# Mutating a minibinder against an EF-Tu C-terminal domain protein

The target is a Flavobacteriales protein containing a translation elongation factor EF-Tu/EF1A C-terminal domain.

Target sequence: MLQSHFVALLTYVSEKNGGRKTPASSGYRPTLKFTYIDGEFSGVQHFIDTDLVFAGDTVSAEITLINTDNFKGKLYVGLDFEFFEGPILIGSGIITQIGKEFMLFQNEKR

The binder is a 68-residue minibinder that faces it with four strands and nearby loops.

Starting sequence: SDDDEEYVVRVSLFEEPNGSFVLIITAVAKDDPSKVLAIIITFRIEDGKIVIEEIKIYVNNEEIEIEN

Backbone model:
């Protein structure tokens, strides 16, 4: 059973375009920004098929949001987002799967 | 009706580390993000031909089973 909140396909900005100078490993927690959801969020990335991700790479990752209070009913497969280190764009992602337990949380009325 | 509602369509193509490709097509209603069609196609290219590995279709976040 998927323990993370969702799976996303991530694309990291190349180093020449301002991306990371060192590779990222699972546990990396940049700031997330979703297009239609106000605010900045923290989300931990756990890479599925690799130990390290380099600038310019595309990778699938399980994402765990640090705070879910403002996400009820707002996440969907295909939703895109960007992630940052401070003001610096590090990459972008698109949701490819929402976790079953998190989907139940989003759909409950109580 | 479809005539009264505007949808934002996005098409994205990605290459995974294993060499497969993921094509993602989404249509989201501008006024209602709960109205979403998402199509995710995973494929690879072998000998110049497209080989479909998986097709997933979501309507309003509910996966539609595709009969084989």
């Amino acid at each position: 059973m998927l323990q993370s909140h969702f799976v996303a396909l991530l694309t990291y900005v190349s180093e020449k375009n301002g991306g990371r100078k060192t590779p990222a490993s699972s546990g990396y927690r940049p700031t997330l920004k979703f297009t239609y959801i106000d605010g900045e969020f923290s989300g931990v990335q756990h890479f599925i098929d690799t130990d390290l991700v380099f600038a310019g790479d595309t990778v699938s990752a399980e994402i765990t949001l640090i705070n879910t209070d403002n996400f009820k009913g707002k996440l969907y497969v295909g939703l895109d987002f960007e992630f940052f280190e401070g003001p610096i764009l590090i990459g972008s992602g698109i949701i490819t799967q929402i976790g079953k337990e998190f989907m139940l949380f989003q759909n409950e009325k109580r | 009706s479809d005539d009264d509602e505007e949808y934002v369509v996005r098409v994205s193509l990605f290459e995974e580390p294993n060499g497969s490709f993921v094509l993602i097509i989404t249509a989201v209603a501008k006024d209602d993000p709960s109205k979403v069609l998402a199509i995710i196609i995973t494929f690879r290219i072998e000998d110049g031909k497209i080989v479909i590995e998986e097709i997933k279709i979501y309507v309003n976040n509910e996966e539609i089973e595709i009969e084989n």

The site on the target includes the strand residues Leu9, Asp80, Ile94 and Thr96, a loop carrying Tyr76 and Val77, and Met103 in a helix. All structures and outcomes described here are a model's predictions, plausible but untested by experiment. Each trial mutates the working design, meaning the best binder so far, and is compared with it.

## Arginine 10 to methionine, proline 17 to serine, alanine 38 to tryptophan

Assume these three mutations are introduced. Is binding predicted to drop?

Yes, it is predicted to drop, and they are discarded. In the starting binder, Arg10 on the first strand forms a salt bridge with target Asp80, loop residue Pro17 grazes target Thr58, and Ala38 on the third strand rests against target Val77. The variant cannot be placed reliably, so the lost charge and tryptophan's bulk are only possible causes.

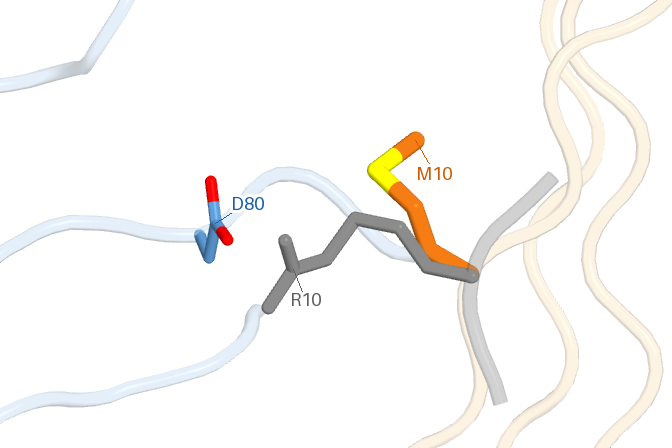
Arginine 10 to methionine near target Asp80, with the variant laid onto the earlier pose, the old side chain gray, the new one orange and the target blue. Dashes in these pictures mark polar contacts in a single prediction; only those that persist from model to model count as bonds in the text.

## Lysine 49 to glutamate

Does the lysine 49 to glutamate variant hold on to the target more tightly?

Seemingly not; its predicted grip stays similar. Neither side chain at this fourth-strand position steadily touches the target, which probably explains why reversing the charge matters little. Lysine stays.

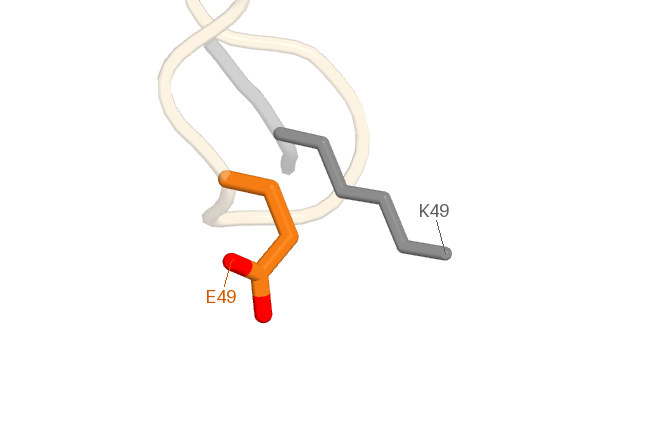
Lysine 49 to glutamate, with no target residue close enough to draw.

## Glutamate 16 to aspartate, isoleucine 40 to valine

Does shortening these two strand residues strengthen binding?

No, computed binding stays about the same, and neither mutation is kept. Binder position 16 loses its faint contact with target Leu9 and Ser60, while Val40 only brushes target Val77 and Thr96, where isoleucine packs. Binder Thr26 may compensate by meeting target Tyr76 and hydrogen bonding to the Val77 backbone.

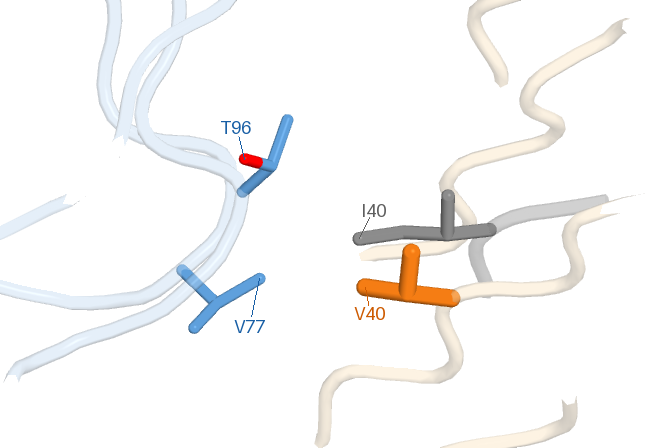
Isoleucine 40 to valine beside target Val77 and Thr96.

## Phenylalanine 14 to valine

Is phenylalanine 14 to valine likely to strengthen binding?

Yes, the predicted gain is large, and this becomes the working design. On the first strand, phenylalanine touches target Leu9 and Ile94, whereas valine reaches only Leu9. Elsewhere, binder Thr26, Asn61 and Glu62 gain contacts with target Tyr76, Ile98 and Met103, respectively. The smaller side chain may let the whole sheet settle more snugly.

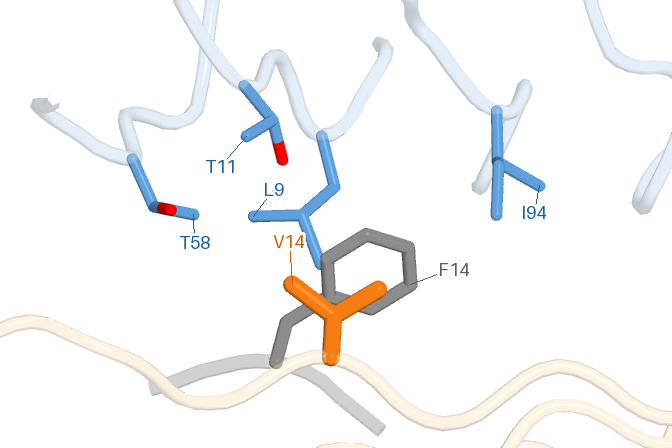
Phenylalanine 14 to valine among target Leu9, Thr11, Thr58 and Ile94.

## Aspartate 3 to proline, tyrosine 58 to phenylalanine

Does this pair strengthen binding to the target?

Yes, it strengthens modelled binding, and both mutations carry forward. On the fourth strand, binder Phe58 still lies against target Val77 but gives up tyrosine's hydrogen bond to the Thr96 backbone. New hydrogen bonds join binder Arg10 to target Tyr76, and binder Thr26 to the target's Val77 backbone. Loop position 3 has no steady contact either way, though an indirect contribution remains possible.

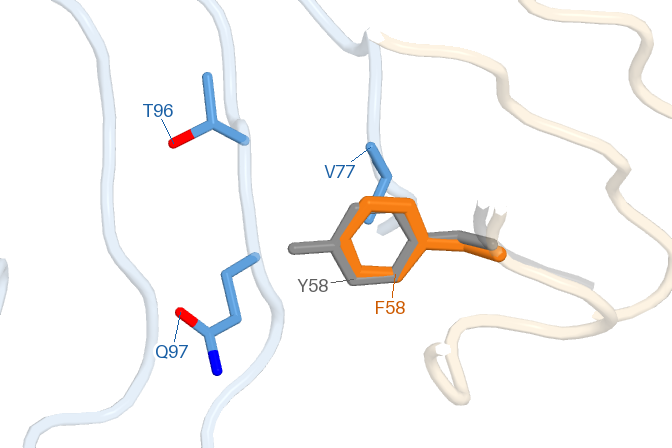
Tyrosine 58 to phenylalanine near target Val77, Thr96 and Gln97.

## Tyrosine 7 to phenylalanine, alanine 38 to threonine

Assume both mutations are made. Is binding predicted to drop?

No, it is predicted to stay level, and the working design is unchanged. Binder Thr38 keeps alanine's contact with target Val77 and adds a hydrogen bond to its backbone. That gain may be offset because binder Arg10 and Thr26 lose their new hydrogen bonds. First-strand position 7 remains out of contact.

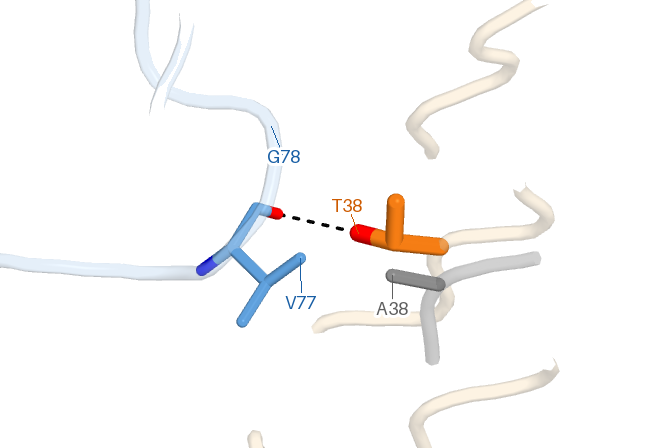
Alanine 38 to threonine beside target Val77 and Gly78.

## Isoleucine 24 to valine, alanine 38 to glycine

Does the variant with these smaller residues hold on more tightly?

Seemingly not; its predicted grip loosens, and it is set aside. Binder position 24, on the second strand, still touches target Ile94, but Gly38 loses alanine's contact with target Val77. The missing methyl group and glycine's flexibility within a strand are plausible costs, although neither mutation is tested alone.

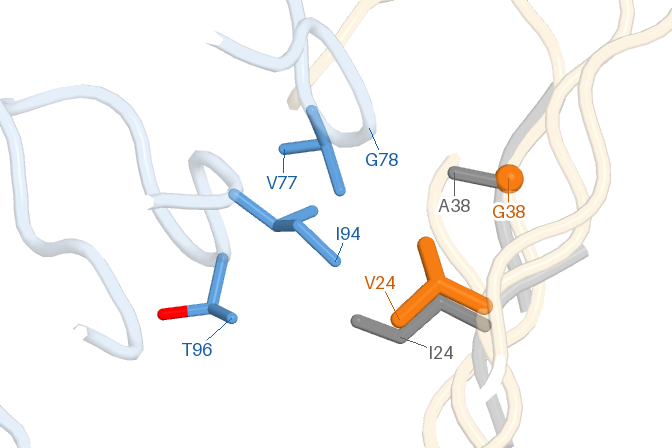
Isoleucine 24 to valine and alanine 38 to glycine near target Val77, Gly78, Ile94 and Thr96.

## Arginine 10 to valine, serine 12 to methionine

Are these first-strand mutations likely to strengthen binding?

No, they are expected to weaken it, and both are dropped. Binder Met12 packs against target Ile94, which serine only skims. However, Val10 cannot make arginine's hydrogen bond to target Tyr76, and binder Thr26 loses its bond to the target backbone. The added nonpolar contact apparently fails to repay these losses.

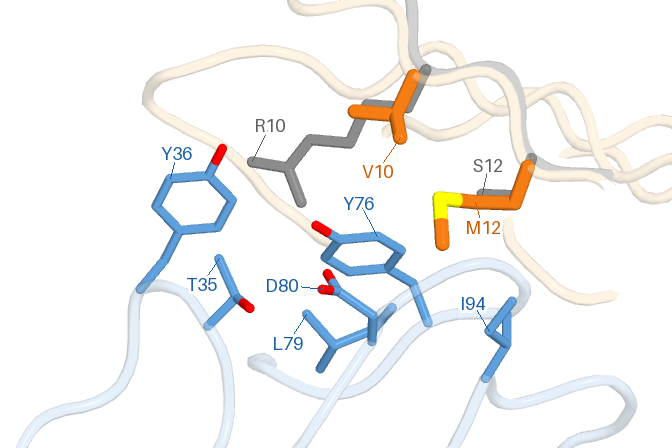
Arginine 10 to valine and serine 12 to methionine near target Tyr76, Asp80 and Ile94.

## Glutamate 16 to arginine, phenylalanine 58 to glutamine

Do these two mutations strengthen binding?

No, predicted binding gets much weaker, and neither is retained. Beforehand, binder Glu16 grazes target Leu9 and Phe58 covers target Val77. Replacing that ring with a polar amide could remove useful hydrophobic packing, but the variant has no dependable pose in which to check this.

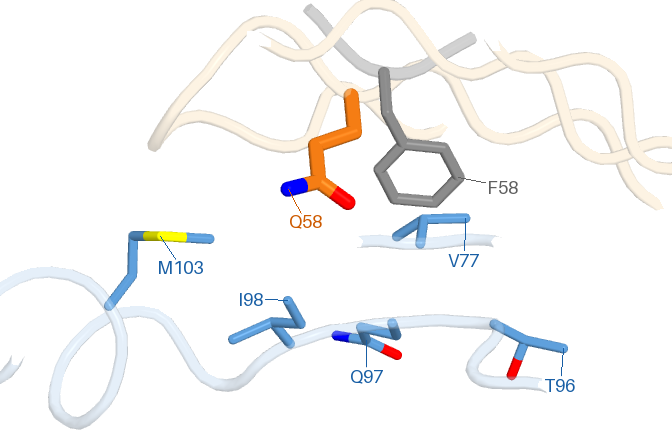
Phenylalanine 58 to glutamine with target Val77, Thr96, Gln97, Ile98 and Met103.

## Valine 14 to phenylalanine, glutamate 16 to leucine, phenylalanine 58 to tyrosine

Assume all three are introduced. Is binding predicted to drop?

Yes, it is predicted to fall, so the working design stands. Binder Phe14 regains target Ile94, while Leu16 and Tyr58 keep their predecessors' contacts. Meanwhile, binder Arg10 and Thr26 lose contacts with target Tyr76, and binder Pro17 loses its packing against target Thr58. Undoing two accepted mutations probably explains the decline.

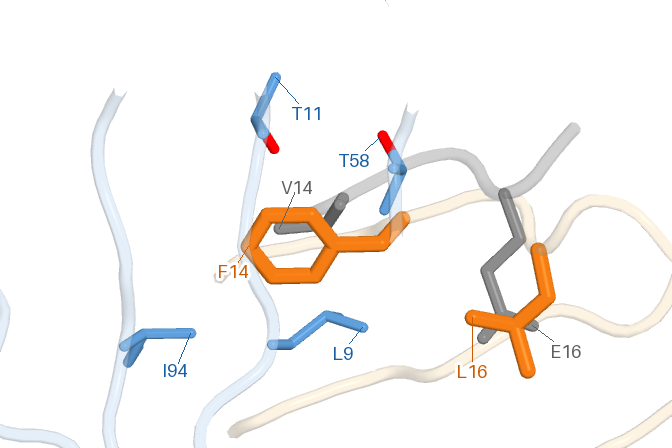
Valine 14 to phenylalanine and glutamate 16 to leucine near target Leu9, Thr58 and Ile94.

## Valine 8 to glutamate, proline 17 to lysine, proline 33 to valine

Does this triple variant hold on to the target more tightly?

Seemingly yes; predicted binding improves, and all three mutations enter the working design. In one binder loop, Lys17 trades proline's contact with target Thr58 for a salt bridge to the acidic Asp57. In another, Val33 keeps target Lys74 and Tyr76 and also reaches Tyr36. Either loop could contribute, while first-strand position 8 makes no steady contact before or after.

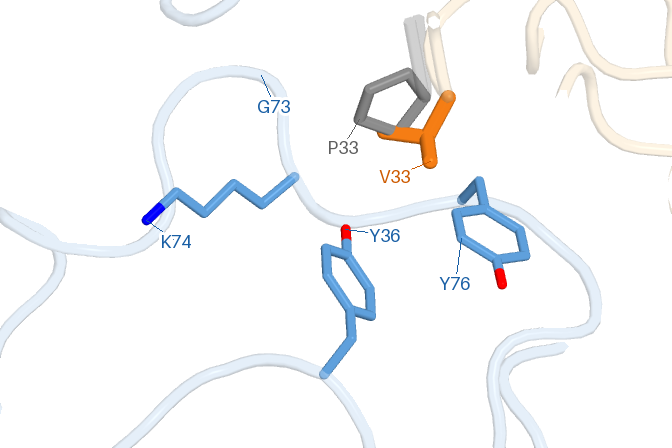
Proline 33 to valine among target Tyr36, Gly73, Lys74 and Tyr76.

## Valine 14 to isoleucine, threonine 26 to phenylalanine

Does enlarging these two residues strengthen binding?

No, computed binding gets weaker, and both mutations are discarded. Binder Ile14 touches target Thr58 as well as Leu9, and second-strand Phe26 meets target Tyr76 and Gly78, as threonine does. Hydrogen bonds rearrange, with binder Arg10 and Glu15 losing theirs while Glu16 and Lys17 gain others. Extra bulk may disturb the fit, but the contacts give no clear explanation.

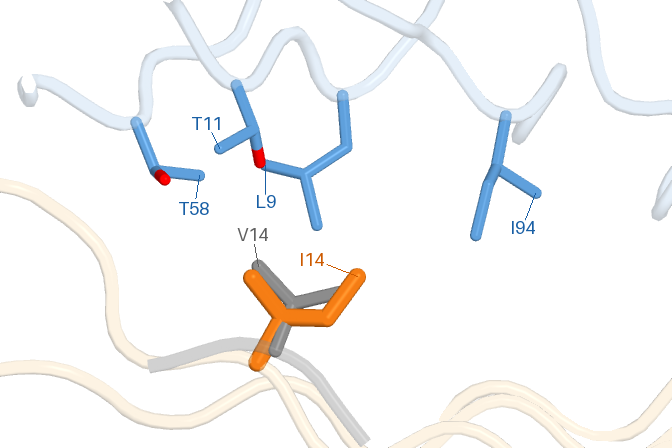
Valine 14 to isoleucine near target Leu9, Thr11, Thr58 and Ile94.

## Lysine 17 to isoleucine, valine 28 to alanine, valine 36 to isoleucine

Is this combination likely to strengthen binding?

No, it is predicted to weaken binding greatly and is not kept. Binder Ile17 packs against target Asp57 and Val59 and bonds to the Thr58 backbone, but cannot form lysine's salt bridge. On the second strand, Ala28 loses valine's contact with target Tyr76, which third-strand Ile36 still touches. The missing charge and reduced cover for that ring may both matter.

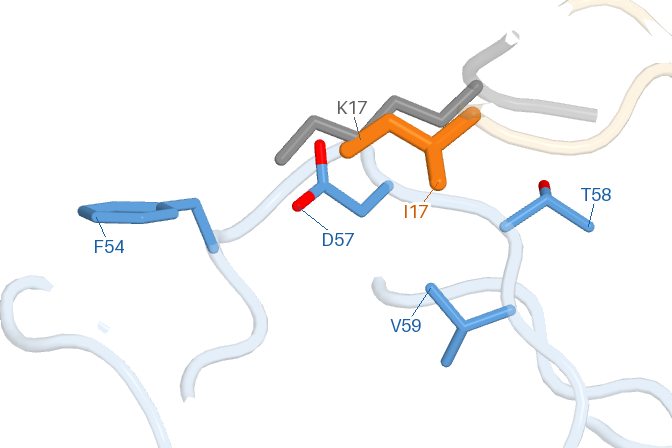
Lysine 17 to isoleucine beside target Phe54, Asp57, Thr58 and Val59.

## Valine 28 to arginine, valine 33 to proline

Assume both valines are replaced this way. Is binding predicted to drop?

Yes, it is predicted to drop, so the valines stay. Binder Arg28 still packs against target Tyr76 and adds a hydrogen bond to it, but binder Arg10 and Thr26 lose their contacts there. Pro33 keeps target Tyr76 while giving up Tyr36 and Lys74. Thinner packing around this patch may outweigh the new bond.

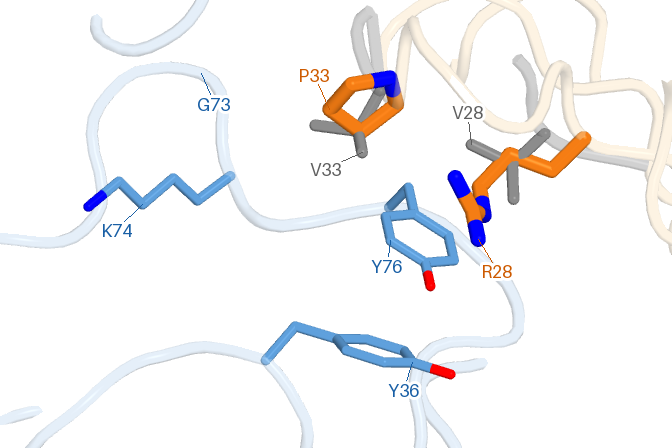
Valine 33 to proline and valine 28 to arginine near target Tyr36, Lys74 and Tyr76.

## Valine 22 to serine, asparagine 61 to tyrosine

Does this variant hold on more tightly?

Seemingly not; its modelled grip loosens sharply, and it is dropped. On the second strand, polar Ser22 hardly reaches target Leu9, where valine packs. In a binder loop, Tyr61 touches target Leu75, Tyr76 and Met103, but loses asparagine's contact with Ile98 and its hydrogen bond to the Val77 backbone. A small amide probably suits that backbone better, though serine may share the blame.

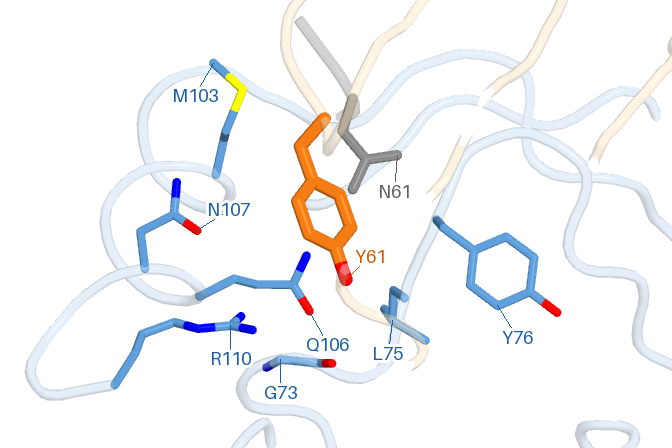
Asparagine 61 to tyrosine near target Leu75, Tyr76 and Met103.

## Glutamate 15 to aspartate, glutamate 16 to aspartate

Does shortening these first-strand acids strengthen binding?

No, predicted binding stays about the same, and the glutamates remain. Binder position 15 bonds to target Thr58 through its own backbone, which aspartate preserves, and position 16 makes only glancing contact either way. Binder Lys17 loses its salt bridge to target Asp57, suggesting that this bridge is not essential.

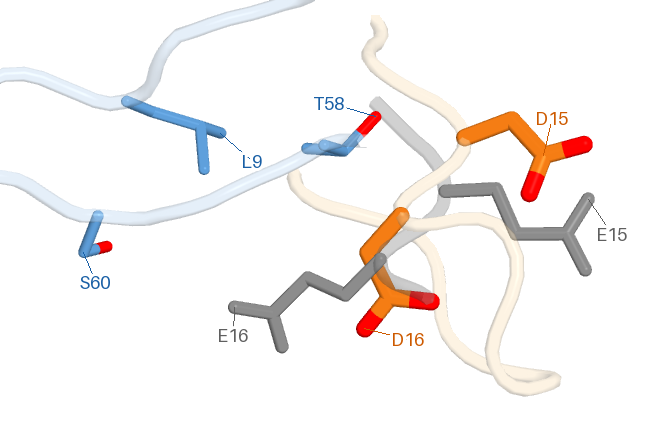
Glutamate 15 to aspartate and glutamate 16 to aspartate near target Leu9, Thr58 and Ser60.

## Glutamate 16 to glutamine, alanine 38 to methionine, phenylalanine 58 to valine

Are these three mutations likely to strengthen binding?

No, a large loss is predicted, and none is kept. Binder Met38 meets target Ile94 and Thr96 instead of Val77, which the shortened Val58 now only grazes. The binder shifts, and its Val14 leaves target Leu9 for Thr11. Although binder Gln16 gains a hydrogen bond to target Thr58, the altered packing around Val77 probably unseats the sheet.

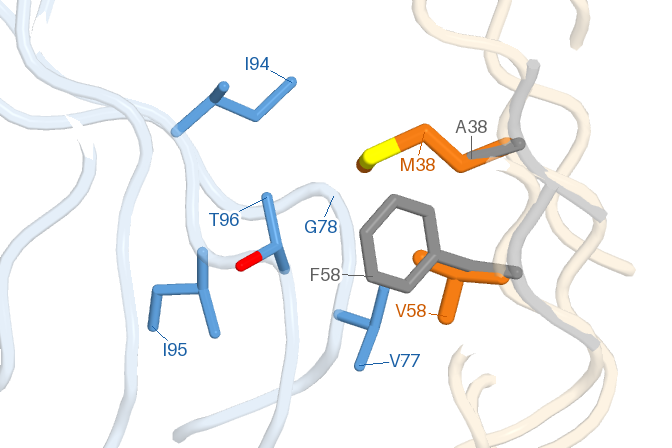
Alanine 38 to methionine and phenylalanine 58 to valine near target Val77, Ile94 and Thr96, with the old binder laid onto the new pose.

## Serine 12 to arginine, valine 36 to asparagine

Assume this pair is introduced. Is binding predicted to drop?

No, it is predicted to rise, and both mutations are kept. Where serine only brushes target Ile94, binder Arg12 packs against it, forms a salt bridge with target Asp80 and hydrogen bonds to the Gly78 backbone. Binder Asn36 touches target Tyr76 more lightly than valine does. Arginine's long stem and charged tip seem suited to this mixed surface, though the pair's effects cannot be separated.

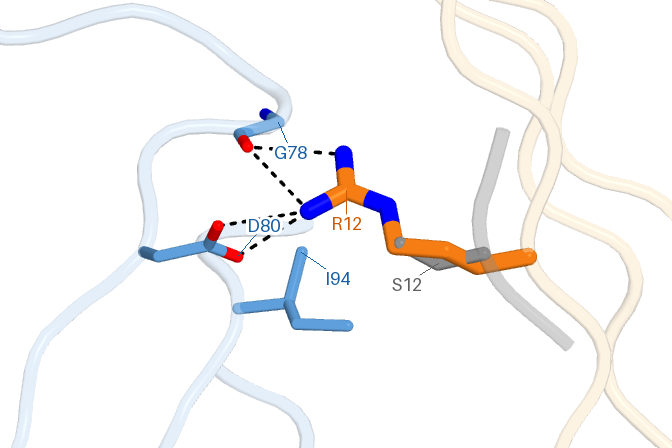
Serine 12 to arginine beside target Gly78, Asp80 and Ile94.

## The resulting design

Which binder comes out best?

The last working design does, with predicted binding far stronger than at the start. It carries aspartate 3 to proline, valine 8 to glutamate, serine 12 to arginine, phenylalanine 14 to valine, proline 17 to lysine, proline 33 to valine, valine 36 to asparagine and tyrosine 58 to phenylalanine.

Final sequence: SDPDEEYEVRVRLVEEKNGSFVLIITAVAKDDVSKNLAIIITFRIEDGKIVIEEIKIFVNNEEIEIEN

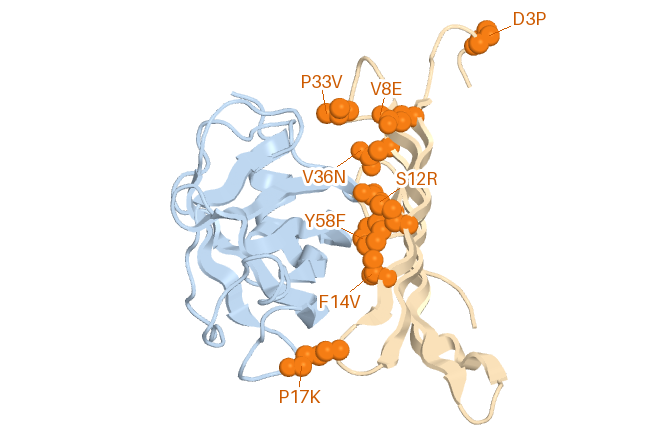
The whole final complex, with the target pale blue, the binder pale orange and the side chains that differ from the start as orange spheres.

What does this target want from a binder?

The predictions favor nonpolar side chains of well-matched size. Binder Val14 and Val22 cover target Leu9, and binder Ile24 meets target Ile94. Binder Val28 and Val33 flank target Tyr76, while the small Ala38 and aromatic Phe58 share target Val77. Valine at position 14 has the clearest support, since its gain appears in isolation.

Around this packing, the predictions favor positive charges facing the target's acids: binder Arg10 and Arg12 at Asp80, and Lys17 at Asp57. They also favor binder Asn61, which hydrogen bonds to the backbone of target Leu75 and Val77.

They argue against phenylalanine at binder position 14 and, less certainly because the mutations come in groups, against glycine or bulky residues at 38, losing the ring at 58, a ring at 26 or 61, and shrinking the valines at 22 and 28. Added contact at one position is a poor guide unless the rest of the modelled interface stays seated.